A binder for this site on the DUF3888 domain-containing protein of Bacillus badius had to satisfy two kinds of surface at once. One was a largely polar helical face bearing histidine, serine and charged side chains. The other was an adjoining loop, where an arginine sat between hydrophobic residues and backbone groups were available for hydrogen bonding.

Target sequence: MEDMEDVLISQFHPQISQSIRSVYHVRLPQFENAYIVSIEKAALPEPSEEMKPGIEYEITLKVTVLNVPRNANSLLITLSNSQSSGEFVVKQVKKGRCL

Starting binder, a 94-residue minibinder: NNLFKEKNYSKKEIEAAISIAEEFLKILKKKGKKKEEKIKELKKIYKKYKKHLDDELKKEVDLFIKNYKKGPKHAVLSFIEFLELLKKFLKEKQ

Predicted structure:
């Protein structure tokens, strides 16, 4: 379980890093305790104009950012592959609390 | 947003950042070496470049070395991405 999740998190490392850079204005982001909160299938968009590939996914990650105030050191990062390239890109970033 | 665009970093500051990132990567990728030994090497490299780095990067590198013993899993990836950003920024300045 941990090894699979670690592999998936490493695939999203650029998106996680960029989210941290943007939210906390740091150039060398550090984080821990990264895990997948949810994976959801999206309904297919209306296909009437073009043949579009497959299933779209939304993945929500949670990370704990180091060296920032503890009351604001949690990020929820939502990634989606609904873009024309099929890559997962950041759709939403929310700060949260971490105990 | 591009953090490098919002501040006027000198060419020397960017080049020093590239140099420390490259040397840190060599140390971080070493297999079979204890974290304490890597920390000593990282500190030696940092001491060499510290006076050429911008103040914000100094703070971030200090914190990175301080936390390295704790064992963040993705230090290599972080510096690869940082180096890519630095090289893009330097190329755009030319």

All structures and binding outcomes here are in silico predictions from a model of the interface, not measurements. Each step made substitutions in the best binder so far, called the template, and was compared with it.

The first step combined F4H and L63P. Phe4, in the binder's helix 1, lay against target Arg27, and Leu63, in helix 4, against target Asn67. With both substitutions, the binder was predicted to bind about as strongly, and the template stayed. His4 made no lasting contact, while Pro63 still met target Asn67. Binder Glu60 gained a backbone hydrogen bond to target Gln30, which may have offset the lost packing.

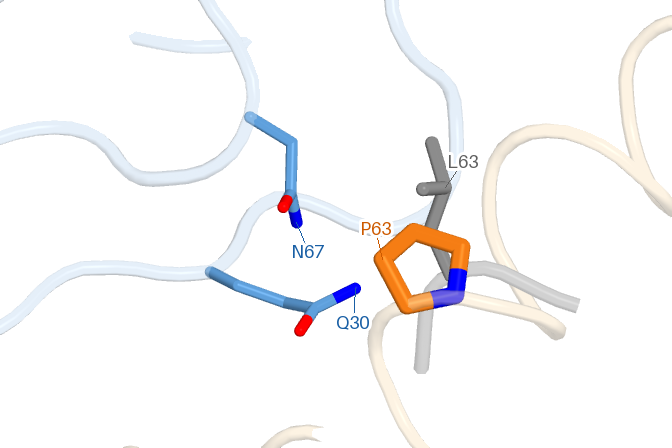
L63P beside target Gln30 and Asn67, with the old side chain gray, the new one orange and target residues blue. Each close-up shows one of several predicted models, with close polar atoms joined by dashes; the text goes by what most predictions agree on, which may be fewer bonds.

L3Q and L77V came next. Leu3 covered the target loop at His25, Val26 and Arg27, and Leu77, in helix 5, touched target His13. The predicted effect on binding was an impairment, and the pair was dropped. Gln3 turned to target Arg21 and hydrogen-bonded to its backbone, while Val77 kept His13. Losing hydrophobic cover on the loop was a plausible cost, though neither substitution was tested alone.

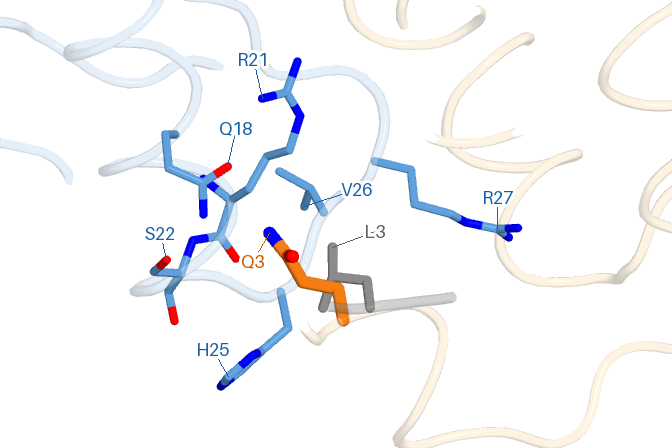
L3Q with target Arg21, His25, Val26 and Arg27.

L3V shortened the same leucine over target His25, Val26 and Arg27. It was computed to be binding-neutral and was not adopted. Val3 kept His25 and Arg27 but no longer reached Val26, suggesting that a smaller hydrophobic group sufficed.

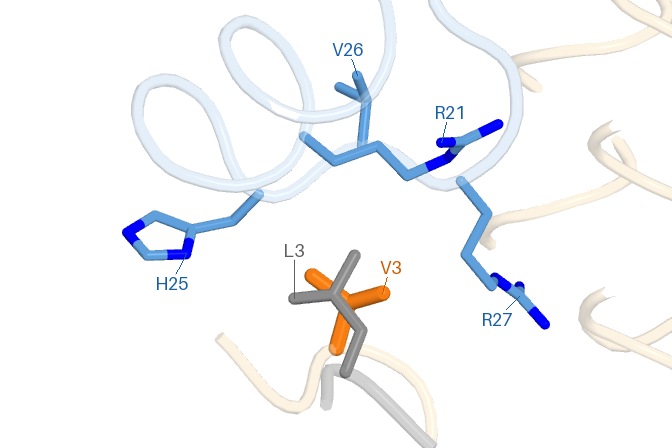
L3V among target Arg21, His25, Val26 and Arg27.

L3V was then paired with Y9A, replacing both that leucine and a loop tyrosine that rested on target Arg27. The pair appeared, in the model, to improve binding and became the template. Ala9 had no stable contact, but binder Lys7 and Leu57 now met Arg27, and binder Glu60 gained a backbone hydrogen bond to target Gln30. Since L3V alone was neutral, Y9A or the combination was probably responsible, perhaps by letting other side chains settle around the arginine.

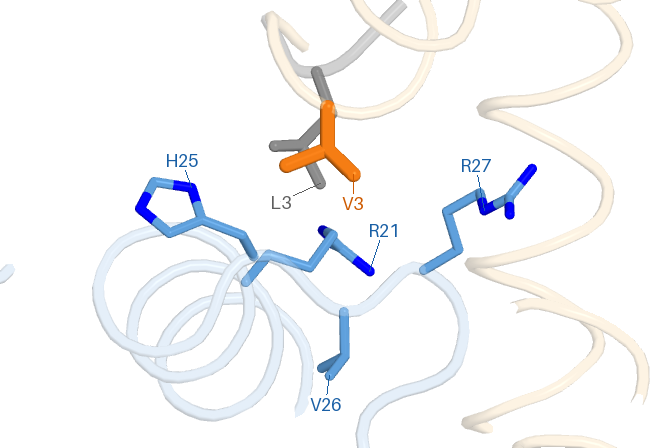
L3V from the paired substitution, with target His25, Val26 and Arg27.

V3I and H74I altered Val3, on target His25 and Arg27, and the loop residue His74, on target Ser10 and His13. When they were introduced, predicted binding declined, so the template stood. Ile3 met Val26 and Arg27, Ile74 only grazed target His13 and Phe31, and binder Lys73 lost its salt bridge to target Asp6. Isoleucine may have suited the polar face poorly, but the two effects could not be separated.

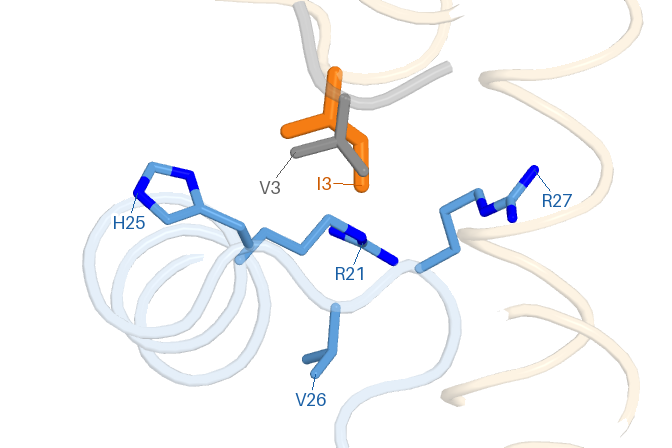
V3I near target His25, Val26 and Arg27.

F64Y and E81D followed. Phe64, in helix 4, made a backbone hydrogen bond to target Gln30. Glu81, in helix 5, hydrogen-bonded to target His13 and Ser17 and lay against His13 and Pro14. So modified, the binder was expected to bind far less strongly, and both were discarded. Tyr64 added packing with target Leu28 and Gln30, while Asp81 kept the hydrogen bonds but lost the packing. Glutamate's extra methylene may have mattered, or the tyrosine hydroxyl may have fitted badly.

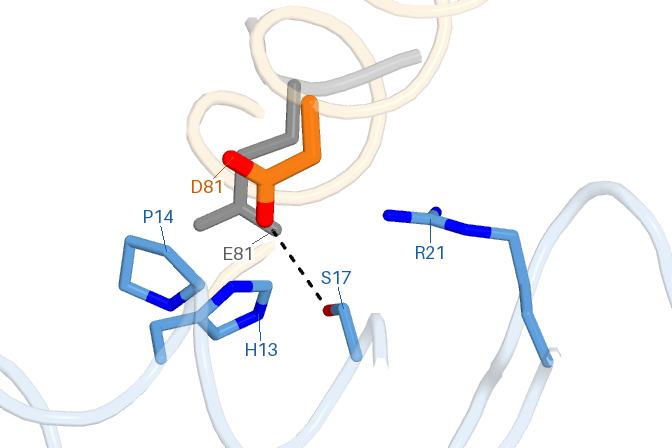
E81D facing target His13, Pro14, Ser17 and Arg21.

E60S and L63K both fell in helix 4. Glu60 lay along target Val26 to Leu28, with hydrogen bonds to the backbone of Arg27 and Leu28 and from its own backbone to Gln30. Leu63 touched target Gln30, Leu66 and Asn67. The forecast for binding was a severe impairment, and the pair was set aside. No reliable bound arrangement emerged. Serine was probably too short to replace the glutamate's hydrogen bonds, though the lysine could also have contributed.

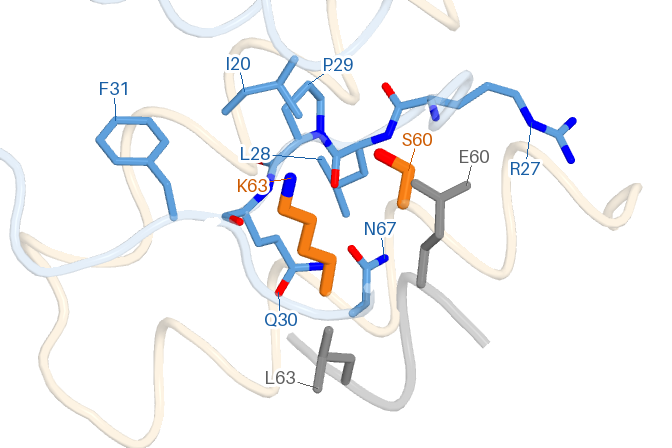
E60S and L63K laid onto the template's pose, with target Arg27, Leu28, Gln30 and Asn67.

N67R replaced a binder asparagine in helix 4 that only brushed target Leu66. It was a large predicted loss for binding and was not kept. The model could not place the binder with confidence. The old contact explained little, but a long, charged arginine may have been hard to accommodate near the target's hydrophobic residues.

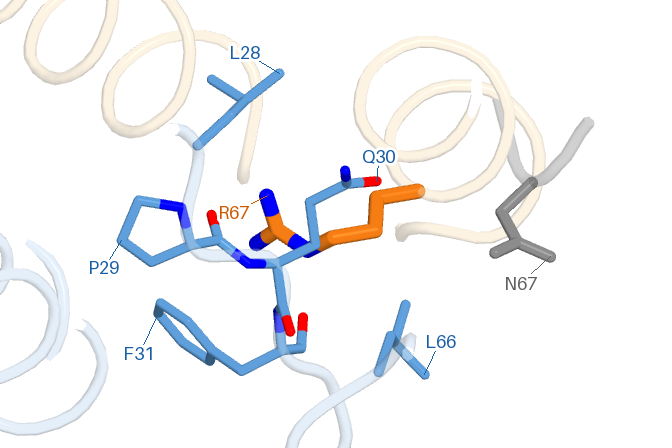
N67R laid onto the template's pose, near target Leu28, Phe31 and Leu66.

F89D changed a helix 5 phenylalanine with no regular target contact. It appeared to have little effect on modelled binding, and the template remained. Asp89 also stayed clear of the target, which probably explained the tolerance, although binder Phe64 lost its backbone hydrogen bond to target Gln30.

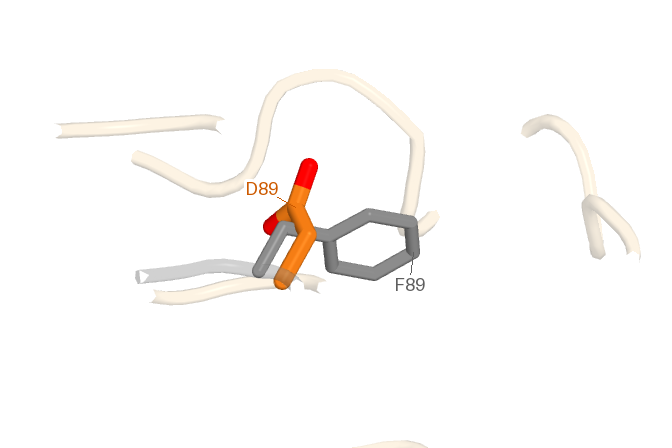
F89D, with no target residue close enough to draw.

F64M and L85F replaced Phe64, backbone-bonded to target Gln30, and Leu85, which lay against target Arg21 from helix 5. When both entered the template, predicted binding fell sharply, and they were dropped. The complex had no dependable geometry. Flexible methionine may have supported the interface less well than a ring, or Phe85 may have crowded Arg21.

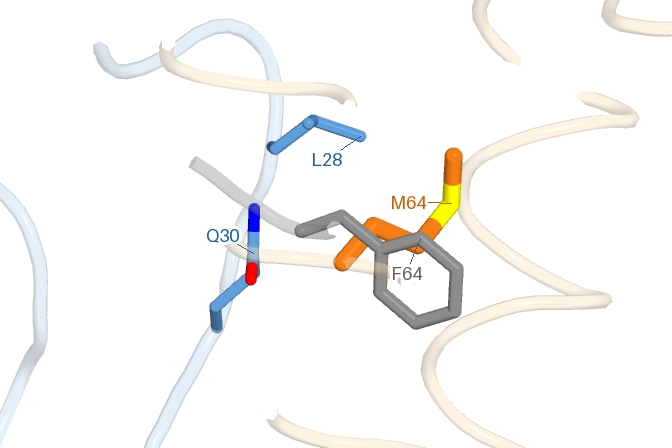
F64M beside target Leu28 and Gln30.

F82K put lysine in place of the helix 5 ring that rested on target Arg27 and Leu28. With this substitution the binder was predicted to bind much more weakly, and the template was retained. No convincing placement was found. Lysine presumably removed hydrophobic cover from Leu28 while bringing positive charge close to Arg27.

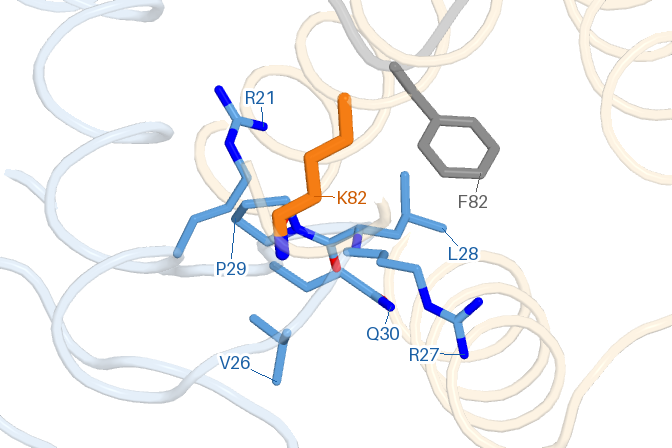
F82K laid onto the template's pose, with target Arg21, Arg27 and Leu28.

F64R tested Phe64 alone, whose backbone bonded to target Gln30. The computed verdict was a major impairment, and it was rejected. The bound position became uncertain. Arginine could have made the same backbone bond, so the side chain evidently mattered, perhaps through its fit near target Leu28 or within the binder.

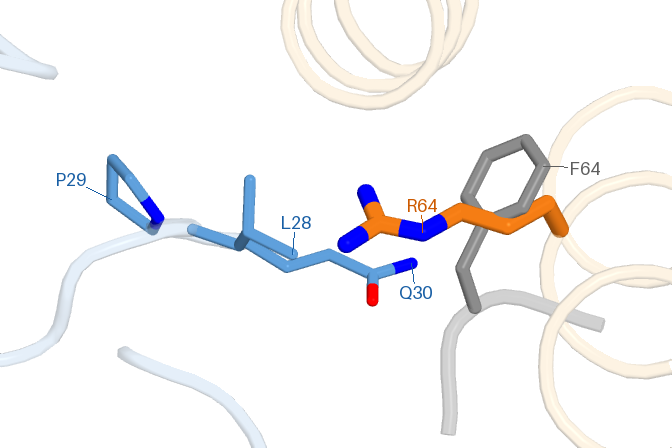
F64R near target Leu28, Pro29 and Gln30.

L57Y enlarged a helix 4 leucine that contacted target Arg27. It was a heavy loss for predicted binding and was not carried forward. Tyr57 scarcely reached Arg27, binder Glu60 lost its packing with target Leu28, and binder Leu63 left target Gln30 and Leu66. The bulky ring may have shifted the helix along the loop.

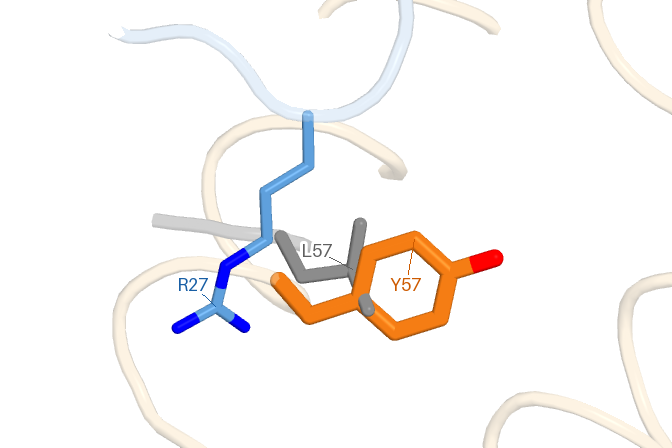
L57Y next to target Arg27.

F4I and E56Q changed Phe4, which leaned on target Arg27, and Glu56, which just skimmed it. Together they appeared to impair modelled binding, leaving the template in place. Gln56 hydrogen-bonded to the backbone of target His25, but Ile4 made no lasting contact, and binder Lys7 and Leu57 also left Arg27. Reduced packing around the arginine may have outweighed the new bond, although losing the Phe4 contact had been tolerated in the first step.

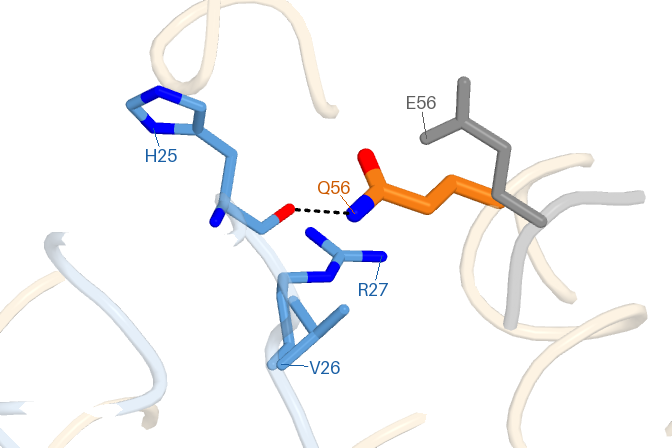
E56Q with target His25, Val26 and Arg27.

L86N replaced a helix 5 leucine that had no persistent target contact. When it was introduced, predicted binding improved, and this variant became the template. Asn86 made no such contact either. Binder Val3 gained target Val26 and binder Phe64 packed against target Gln30, while binder Leu57 and Glu60 lost packing with target Arg27. The effect was presumably indirect, and these contacts did not clearly explain it.

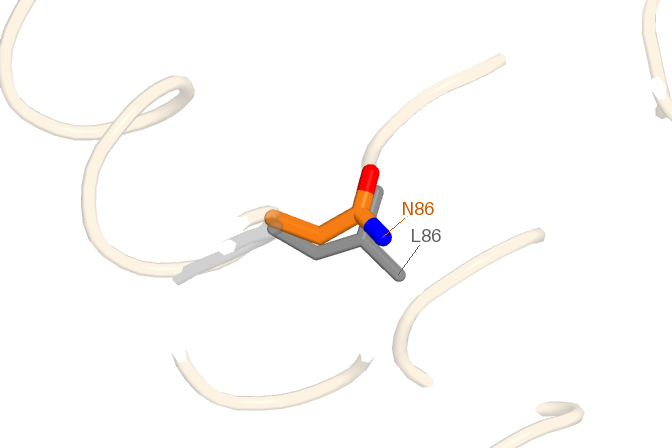
L86N, with no target residue within drawing range.

F82D and F89D replaced Phe82, on target Arg27 and Leu28, and the noncontacting Phe89. Carrying both, the binder was expected to bind far more weakly, and neither was kept. No trustworthy complex formed in the model. F89D had been neutral in the previous template, which pointed toward F82D.

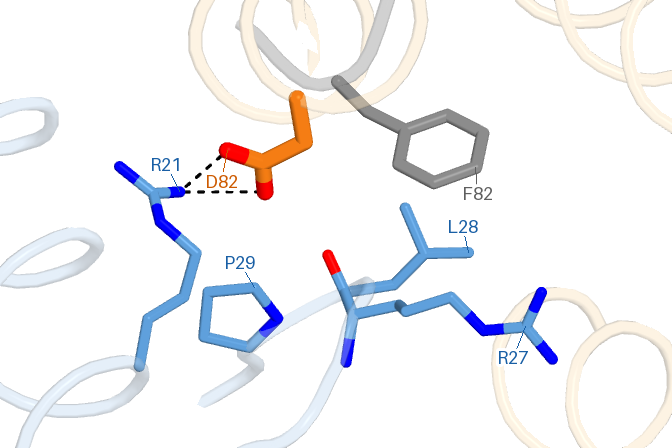
F82D with target Arg21, Arg27, Leu28 and Pro29.

A9F was combined with F82D, changing Ala9, in faint contact with target Arg27, and again the ring on Arg27 and Leu28. The prediction was a steep impairment, and the template held. Again the binder could not be positioned reliably. Phe9 may have contributed, but every variant with either charge at position 82 had fared badly, suggesting a need for hydrophobic packing there.

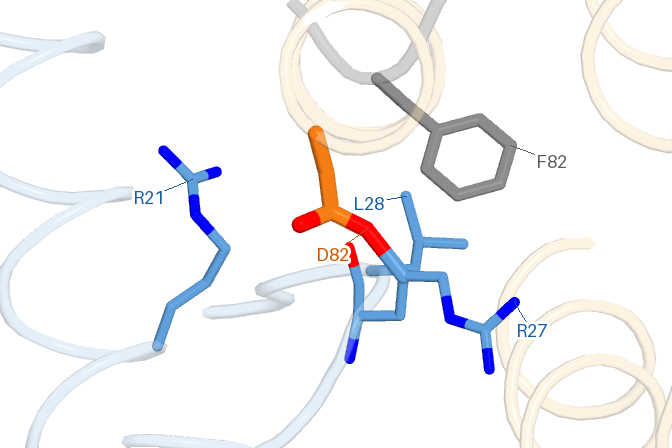
F82D from the pairing with A9F, near target Arg21, Arg27 and Leu28.

I65L exchanged a helix 4 isoleucine that had no consistent target contact. It was predicted to be binding-neutral and was not adopted. Leu65 likewise stayed off the target, and its similar size and hydrophobicity probably disturbed little.

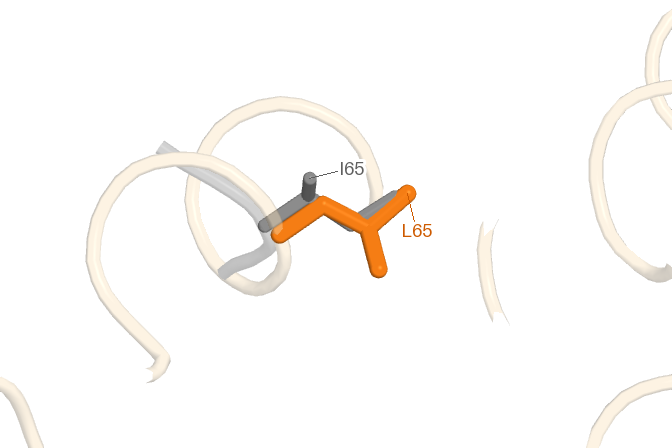
I65L, with no target residue near enough to show.

L63I changed the leucine that now touched only target Asn67. It appeared to leave computed binding about the same, and the template stayed. Ile63 kept that contact, as proline had, suggesting some latitude in shape at this position.

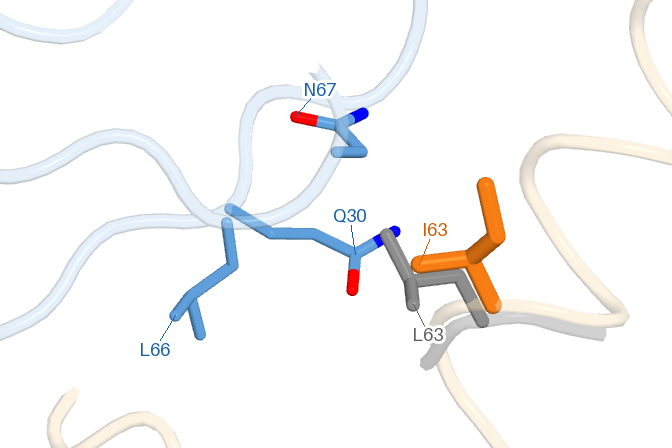
L63I beside target Gln30, Leu66 and Asn67.

The best design overall carried L3V, Y9A and L86N. It was predicted to bind far better than the starting binder, with a confidently modelled interface.

Final binder: NNVFKEKNASKKEIEAAISIAEEFLKILKKKGKKKEEKIKELKKIYKKYKKHLDDELKKEVDLFIKNYKKGPKHAVLSFIEFLELNKKFLKEKQ

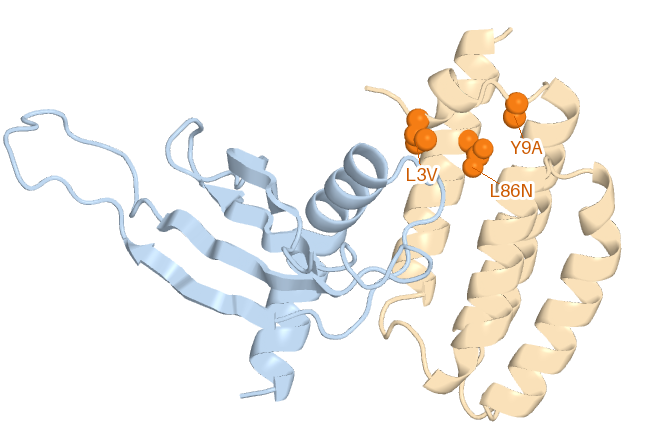
The final complex, with the target pale blue, the binder pale orange and side chains that differ from the start as orange spheres.

The predictions favored a binder that combined hydrophobic packing on the target loop with polar contacts on the helical face. Binder Phe82 and Phe79 covered target Leu28, Phe64 met Gln30, and Val3 lay across His25 to Arg27, while binder Glu60 hydrogen-bonded to the loop backbone and Asp54 paired with target Arg27. On the helical face, binder Glu81 engaged target His13, Pro14 and Ser17, binder His74 and Leu77 met Ser10 and His13, and binder Lys73 paired with Asp6. The case for keeping Glu60, His74 and Glu81 rested on their contacts and on paired substitutions only.

Among binder positions, the predictions favored a small residue at 9, alongside Val3, and asparagine at 86, with some freedom at 63, 65 and 89. They weighed most clearly against charge at 82, arginine at 64 or 67, and tyrosine at 57.